Biochemist: The target is a DUF2442 domain-containing protein from Rhodospirillales, possibly a single domain of it.

Target sequence: MRTPRIKSVTTLPGFKLRLEWDVGQISVVDIADIIDRYEIFAPIRENPARFDQVTIGEYGYDLHWSDLMEIPCTQLWQRSQVQAAE

Starting minibinder sequence: SKEKILKLLEAMRKVASEFFKKYGEDEEVKDEVHDLYDDASEVLGNFKIQVLSGAKISEVLSEDQINNILNRFKRLQKKVPDVSMDKLKKVLSQ

A model of the two together, with the target as the first chain:
Amino acid sequence: MRTPRIKSVTTLPGFKLRLEWDVGQISVVDIADIIDRYEIFAPIRENPARFDQVTIGEYGYDLHWSDLMEIPCTQLWQRSQVQAAE
Amino acid sequence: SKEKILKLLEAMRKVASEFFKKYGEDEEVKDEVHDLYDDASEVLGNFKIQVLSGAKISEVLSEDQINNILNRFKRLQKKVPDVSMDKLKKVLSQ
């Protein structure tokens, strides 16, 4: 089954993302652990304002901050489902 | 090597994008085209996040996963042969 695509993204304080999915669902997803843990996100840790420069990738299947700083929508969708069930 | 695998995964998403551009709304193949792009984007994104941050390649990406995606490219190209796979074939030959 295909993962829903991202229609819109808005950043929120605390490295959170408000996402609208092409199936109509709206989610708030926390990715602070990803930003804090992984080396490729060091530019955002060093300058947190850069988190707000996110764009939706081609066809809505990922989010990008740079050529290397990207997160596939499958991770974001999975997080939205786990966090909602809690 | 990490560099060679990154080039392969980038080529995979790029070729998937070319299928998507031409056939992303085609009722006969759009589901396969979307699934292929989604999977190509997922493996590339996970590779960038985890492997470039020090995770072992074998923990993030299996040979079976790559072969599955490559076989799906081959099957899709047989159905819609006017999309070029040259960028992917070039990287595979390296």

Structural biologist: All structures and binding changes here are computed, with nothing measured in the lab.

Biochemist: The first trial is I49L, in the binder's second helix. What happens?

Structural biologist: It ranks about the same. Ile49 rests against the target's Tyr38 and Ile71. Leucine keeps Tyr38 but trades Ile71 for Phe41, while the binder's Ser53 stops nestling against Glu39. This hydrophobic patch seems to accept either shape. The starting sequence remains the working design.

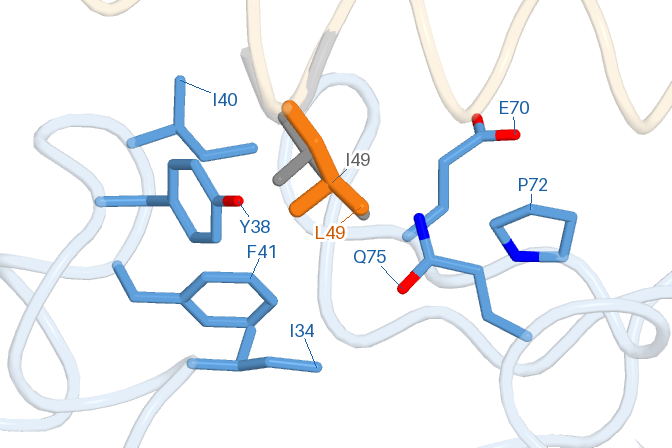
I49L with target Tyr38, Ile40 and Phe41; in the close-ups, the old side chain is gray, the new one orange and target residues blue. Only one of the repeated predictions is pictured each time, with dashes for its possible hydrogen bonds; the discussion ignores those that don't recur across predictions.

Biochemist: What about K48V, next door?

Structural biologist: It ranks far worse and is dropped. Lys48 forms a salt bridge with the target's Glu70, hydrogen-bonds to the backbone of Asp67 and lies along Leu68 and Glu70. With valine, the binder has no reliable predicted placement. A short, uncharged side chain presumably cannot supply that combination of reach and charge.

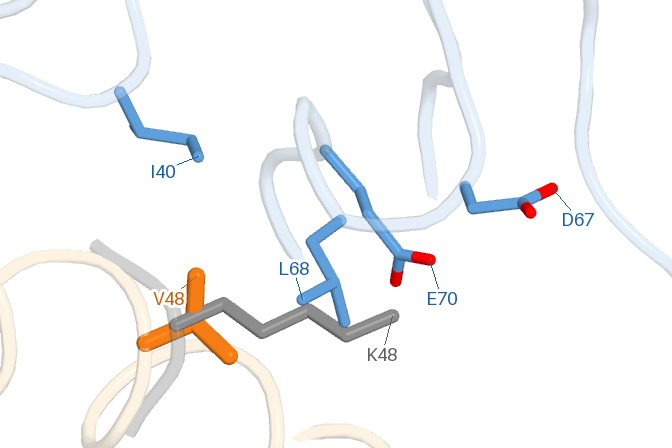
K48V with target Asp67, Leu68 and Glu70.

Biochemist: And reversing a charge in the first helix, with R13E?

Structural biologist: The modelled interaction gets far weaker, so Arg13 stays. It makes salt bridges to the target's Asp62 and Glu70, whereas the glutamate variant cannot be placed with confidence. Facing those acidic residues with another negative charge probably turns attraction into repulsion.

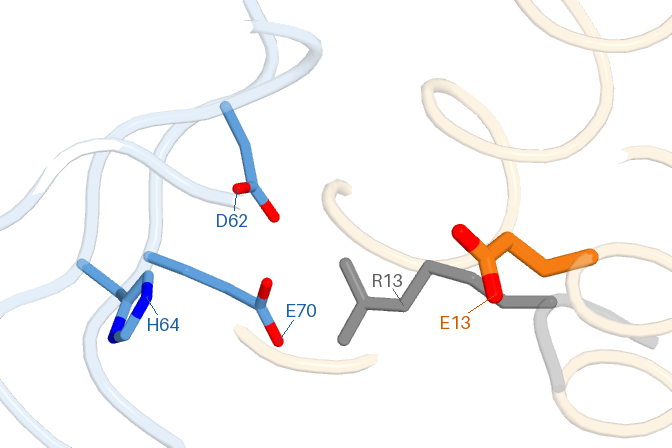
R13E with target Asp62, His64 and Glu70.

Biochemist: How does K21P fare, farther along that helix?

Structural biologist: It is predicted to bind more weakly, and is discarded. Lys21 only grazes the target's Tyr59, and proline makes no lasting contact. Elsewhere, hydrogen bonds vanish from binder Ser17 to Tyr59, binder Tyr37 to Glu58 and binder Asp38 to Thr3. Proline lacks the backbone NH that a helix relies on, so a distortion may be spreading across the interface.

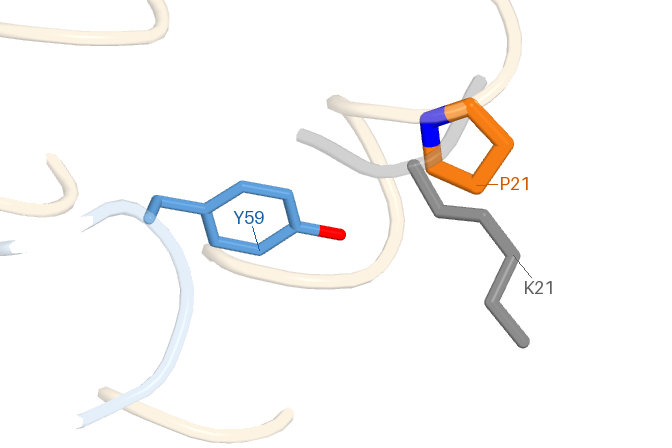
K21P with target Tyr59.

Biochemist: What does S41G do in the second helix?

Structural biologist: It ranks far worse, and serine stays. Ser41 hydrogen-bonds to the target's Asp62, and with glycine the prediction settles on no dependable arrangement. Glycine removes the hydroxyl and also tends to loosen helices. Either could be responsible.

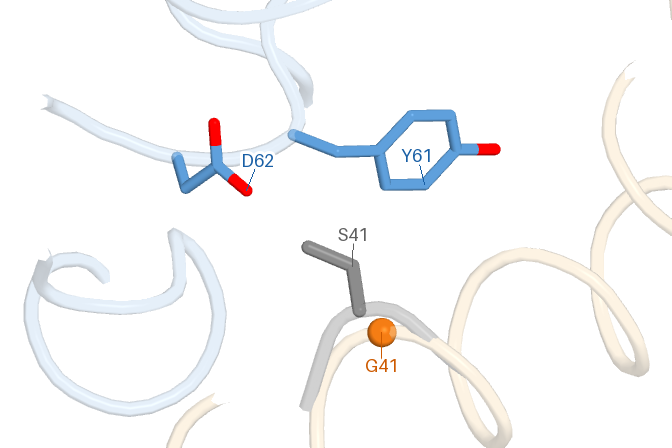
S41G with target Tyr61 and Asp62.

Biochemist: And Y37M, a turn earlier?

Structural biologist: The modelled interaction gets far stronger, and this becomes the working design. Tyr37 hydrogen-bonds to the target's Glu58 and leans on Tyr59 and Tyr61. Methionine keeps only Tyr61. Binder Leu52 gains contact with Leu68, but Ser17 loses its bond to Tyr59, and Asp38 loses its Thr3 side-chain bond and its contact with Tyr61. These mostly lost contacts don't explain the gain. Perhaps a slimmer, flexible side chain lets the helix sit better.

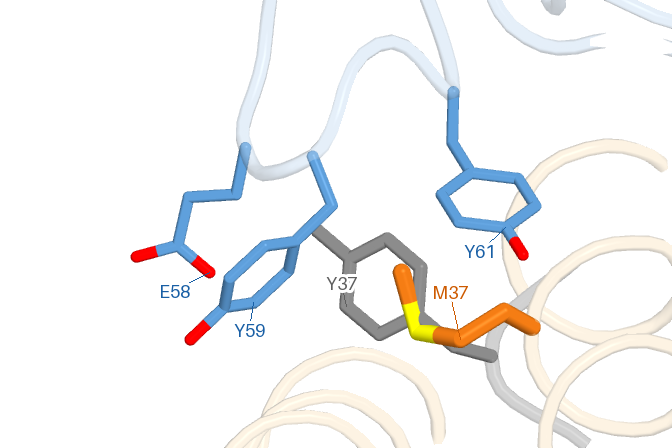
Y37M with target Glu58, Tyr59 and Tyr61.

Biochemist: What if that methionine is changed in turn, with M37I?

Structural biologist: That ranks far worse, so Met37 is retained. Both residues touch the target's Tyr61. With isoleucine, binder Ser17 and Lys21 settle against Tyr59, while Glu42 loses its hydrogen bond to Thr74. Hydrophobicity alone is evidently insufficient. An unbranched chain may fit here more easily than either a ring or a branch close to the backbone.

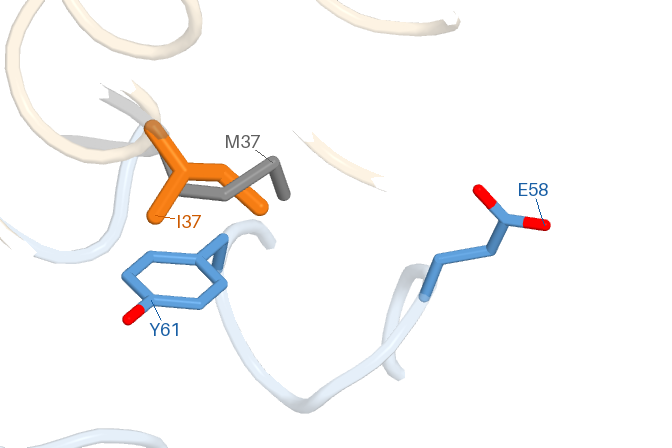
M37I with target Glu58 and Tyr61.

Biochemist: What comes of D31Y, near the start of the second helix?

Structural biologist: Predicted binding is essentially unchanged. Asp31 has no persistent partner in this design. Tyrosine lies against the target's Arg2 and adds a hydrogen bond involving the backbone, but contacts at this end of the target may be too peripheral to matter. It is not adopted.

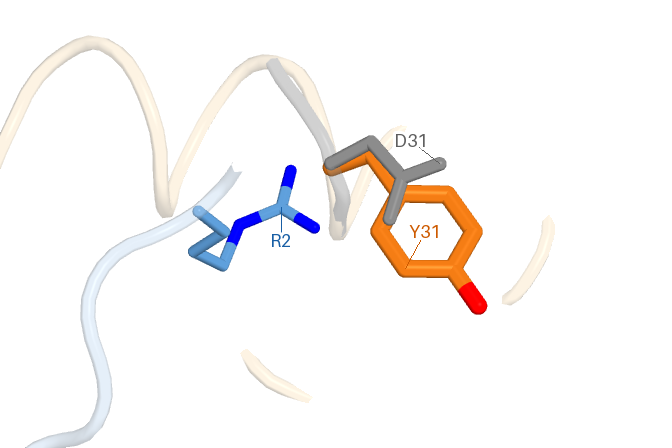
D31Y with target Arg2.

Biochemist: And S53F, toward the helix's other end?

Structural biologist: It is predicted to bind far more weakly, and is set aside. Ser53 tucks against the target's Tyr38 and Glu39 and hydrogen-bonds to the backbone of Glu39 and Ile40. Phenylalanine touches Glu39 and Ile40 but loses those bonds and the Tyr38 contact. This loop appears to suit a small polar group that can approach its backbone closely.

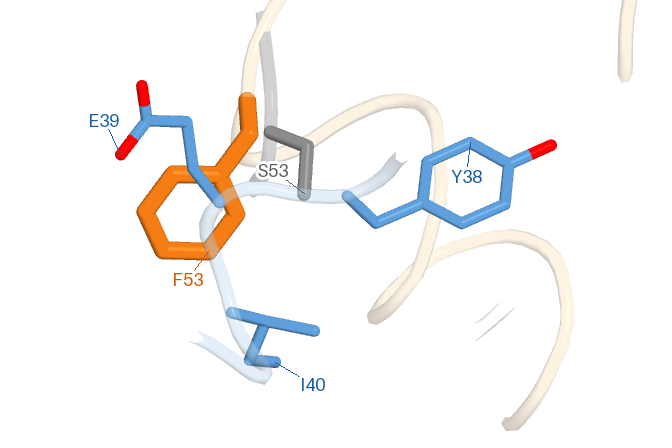
S53F with target Tyr38, Glu39 and Ile40.

Biochemist: How does the charge reversal E42K come out?

Structural biologist: It ranks worse, so Glu42 stays. Glutamate accepts a hydrogen bond from the target's Thr74, whereas lysine merely rests against that residue. Binder Gln50 gains a bond to the target's Tyr38, apparently without making up the loss. An acceptor seems preferable here.

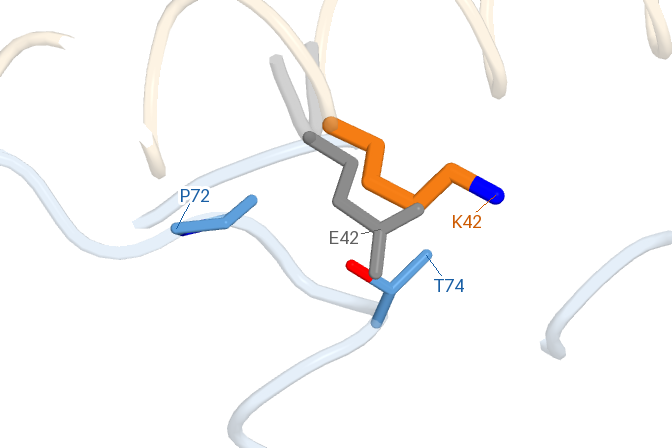
E42K with target Pro72 and Thr74.

Biochemist: What about K48R, which keeps the charge?

Structural biologist: The modelled interaction gets far weaker, and lysine is kept. Arginine reproduces lysine's contacts with the target's Asp67, Leu68 and Glu70, so those don't explain the drop. Elsewhere, binder Arg13 loses its salt bridge to Glu70 and gains one to Glu58, Leu52 leaves Leu68, and Ile49 picks up Phe41. The broader guanidinium group may disturb its neighbors.

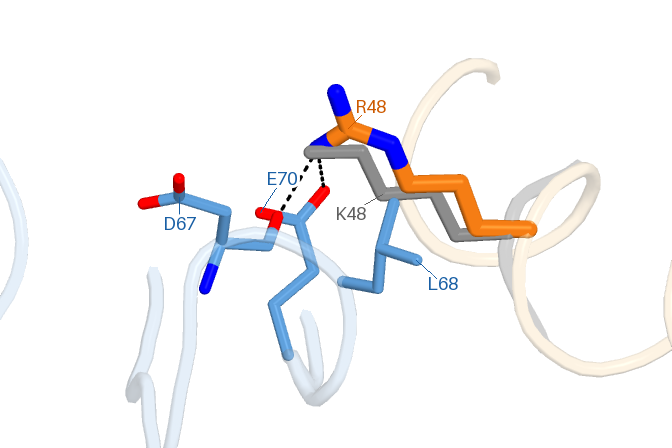
K48R with target Asp67, Leu68 and Glu70.

Biochemist: And D38E, which also keeps its charge?

Structural biologist: This one is predicted to bind more tightly, making Y37M/D38E the working design. Alongside Met37, Asp38 touches only the target's Thr74. Glutamate keeps that contact, reaches Tyr61 and hydrogen-bonds to the backbone of Thr3, though binder Ser53 loses its bond to Ile40. The extra methylene plausibly provides the reach to recover contacts that aspartate makes in the starting design.

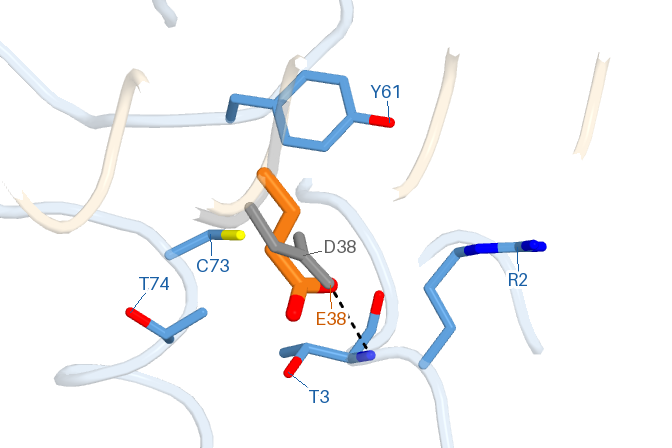
D38E with target Thr3, Tyr61 and Thr74.

Biochemist: What does G45Y do, in the middle of that helix?

Structural biologist: It ranks far worse and is not kept. Gly45 just brushes the target's Glu70 and Pro72. Tyrosine presses against both, plus Ile71 and Gln75, and new contacts appear elsewhere, including binder His34 with Arg2 and Glu42 with Gln75. But Ile49 shifts from Ile71 to Ile40, Leu52 leaves Leu68, and Glu42 no longer lies against Thr74. The ring probably wedges the helix out of position.

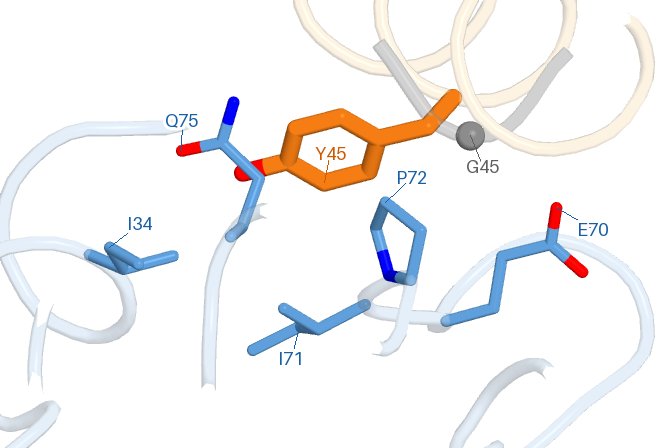
G45Y with target Glu70, Ile71, Pro72 and Gln75.

Biochemist: How about a large side chain at another site, with L52W?

Structural biologist: The ranking hardly moves, and Leu52 stays. Leucine touches the target's Leu68. Tryptophan keeps that contact and extends to Ile40, while binder Gln50 gains a hydrogen bond to the target's Tyr38. There seems to be room for bulk here, but no clear reward.

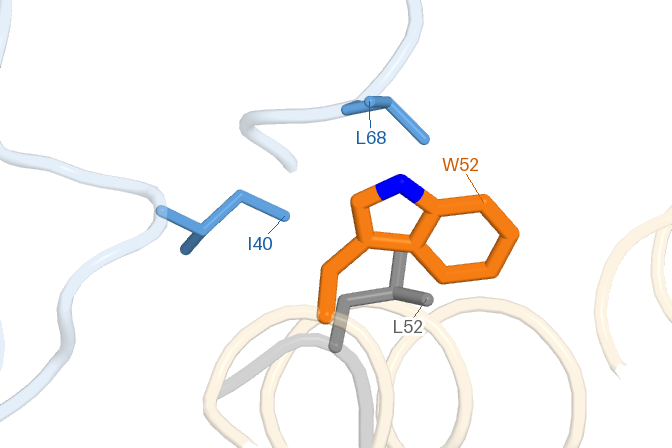
L52W with target Ile40 and Leu68.

Biochemist: Back at the glycine, what is the result of G45V?

Structural biologist: The modelled interaction gets weaker, though less so than with tyrosine, and Gly45 remains. Valine contacts the target's Glu70, Ile71 and Pro72. Again binder Ile49 swaps Ile71 for Ile40 and Leu52 loses Leu68. Lys48 also stops lying along Glu70, and gains by Glu38 at Thr3 and Glu42 at Pro72 don't appear to compensate. The penalty grows with size, suggesting that glycine permits a close approach to this strand.

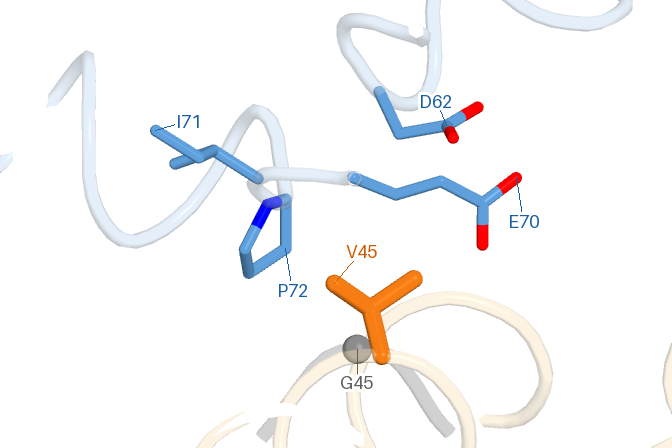
G45V with target Glu70, Ile71 and Pro72.

Biochemist: And D31T?

Structural biologist: It ranks level with the working design and is left out. In this background Asp31 forms a salt bridge with the target's Arg2, while threonine has no regular partner. Since tyrosine also makes little difference, this position probably contributes little.

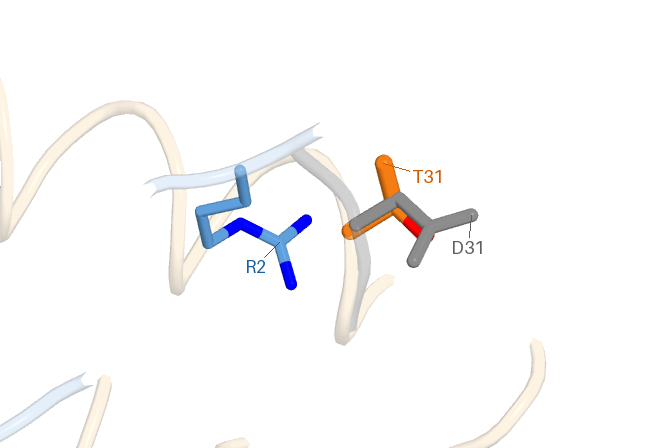
D31T with target Arg2.

Biochemist: What does F20Y bring to the first helix?

Structural biologist: There is no appreciable change in predicted binding, so Phe20 stays. Either ring sits against the target's Tyr59 and Tyr61. The added hydroxyl hydrogen-bonds to Arg5, but binder His34 loses its bond to Tyr61, and the two effects may cancel.

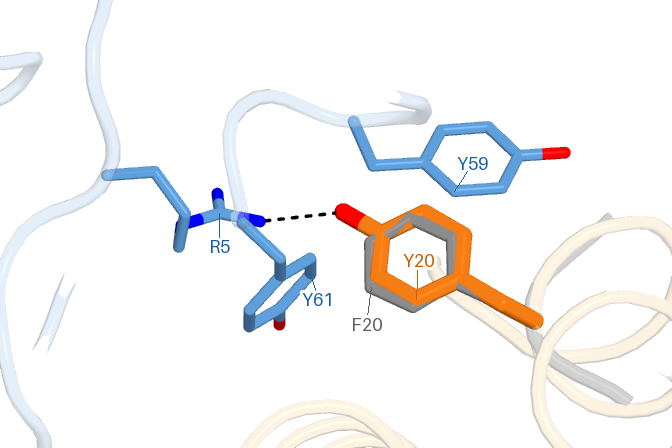
F20Y with target Arg5, Tyr59 and Tyr61.

Biochemist: How does K48R fare with Glu38 now in place?

Structural biologist: Again it ranks far worse and is rejected. Arginine keeps the bond to the target's Asp67 backbone, the Leu68 contact and the Glu70 salt bridge, but no longer lies along Glu70. Binder Leu52 moves from Leu68 to Ile40. Arg13 keeps its bridges this time, so losing one cannot explain both results. The shared loss is Leu52's contact with Leu68, which hints at crowding without proving it.

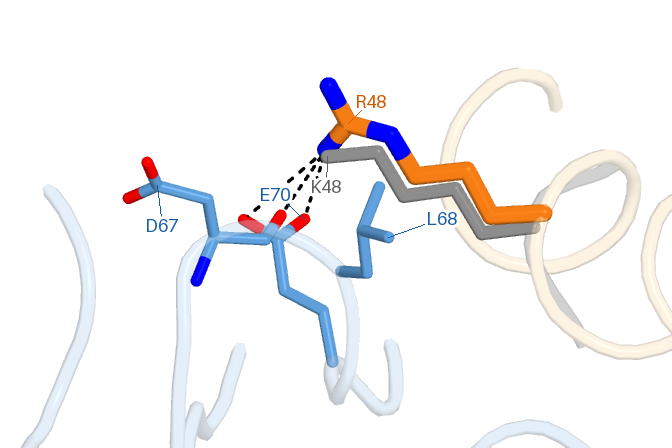
K48R with target Asp67, Leu68 and Glu70.

Biochemist: Which design comes out best overall?

Structural biologist: Y37M/D38E, which ranks far better than the start and has a confidently predicted interface.

Final sequence: SKEKILKLLEAMRKVASEFFKKYGEDEEVKDEVHDLMEDASEVLGNFKIQVLSGAKISEVLSEDQINNILNRFKRLQKKVPDVSMDKLKKVLSQ

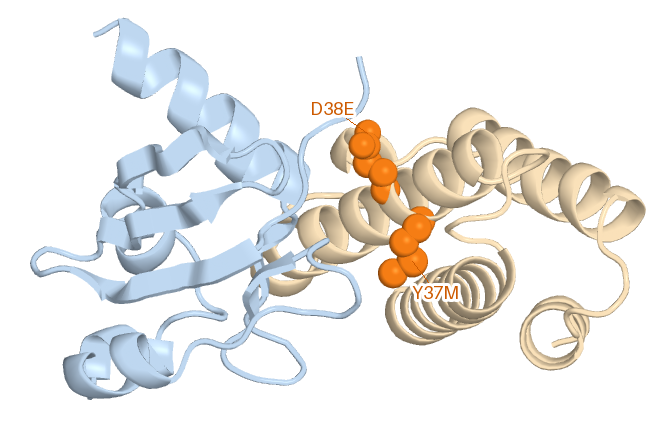
The final complex, with the target pale blue, the binder pale orange and the side chains that differ from the start as orange spheres.

Biochemist: So what does this target want from a binder?

Structural biologist: The predictions favor positive charge at its acidic strands, with Arg13 facing Asp62 and Glu70, and specifically lysine at binder position 48. Against the target's Tyr61 they favor flexible Met37, along with Glu38, which reaches the Thr3 backbone. They prefer an acceptor such as Glu42 for Thr74, glycine at 45, and small, polar Ser53 at the Glu39 loop. Serine also beats glycine at 41, although its Asp62 bond is not a feature of the final model.

An aromatic ring at binder position 20 and hydrophobic side chains at 49 and 52 cover the target's nonpolar patches with some latitude, and position 31 is tolerant. The predictions disfavor reversed charges at 13 or 42, valine or arginine at 48, isoleucine at 37, proline at 21, and bulk at 45 or 53. Extra contacts alone are a poor guide, because a replacement that gains some can displace others along the helix.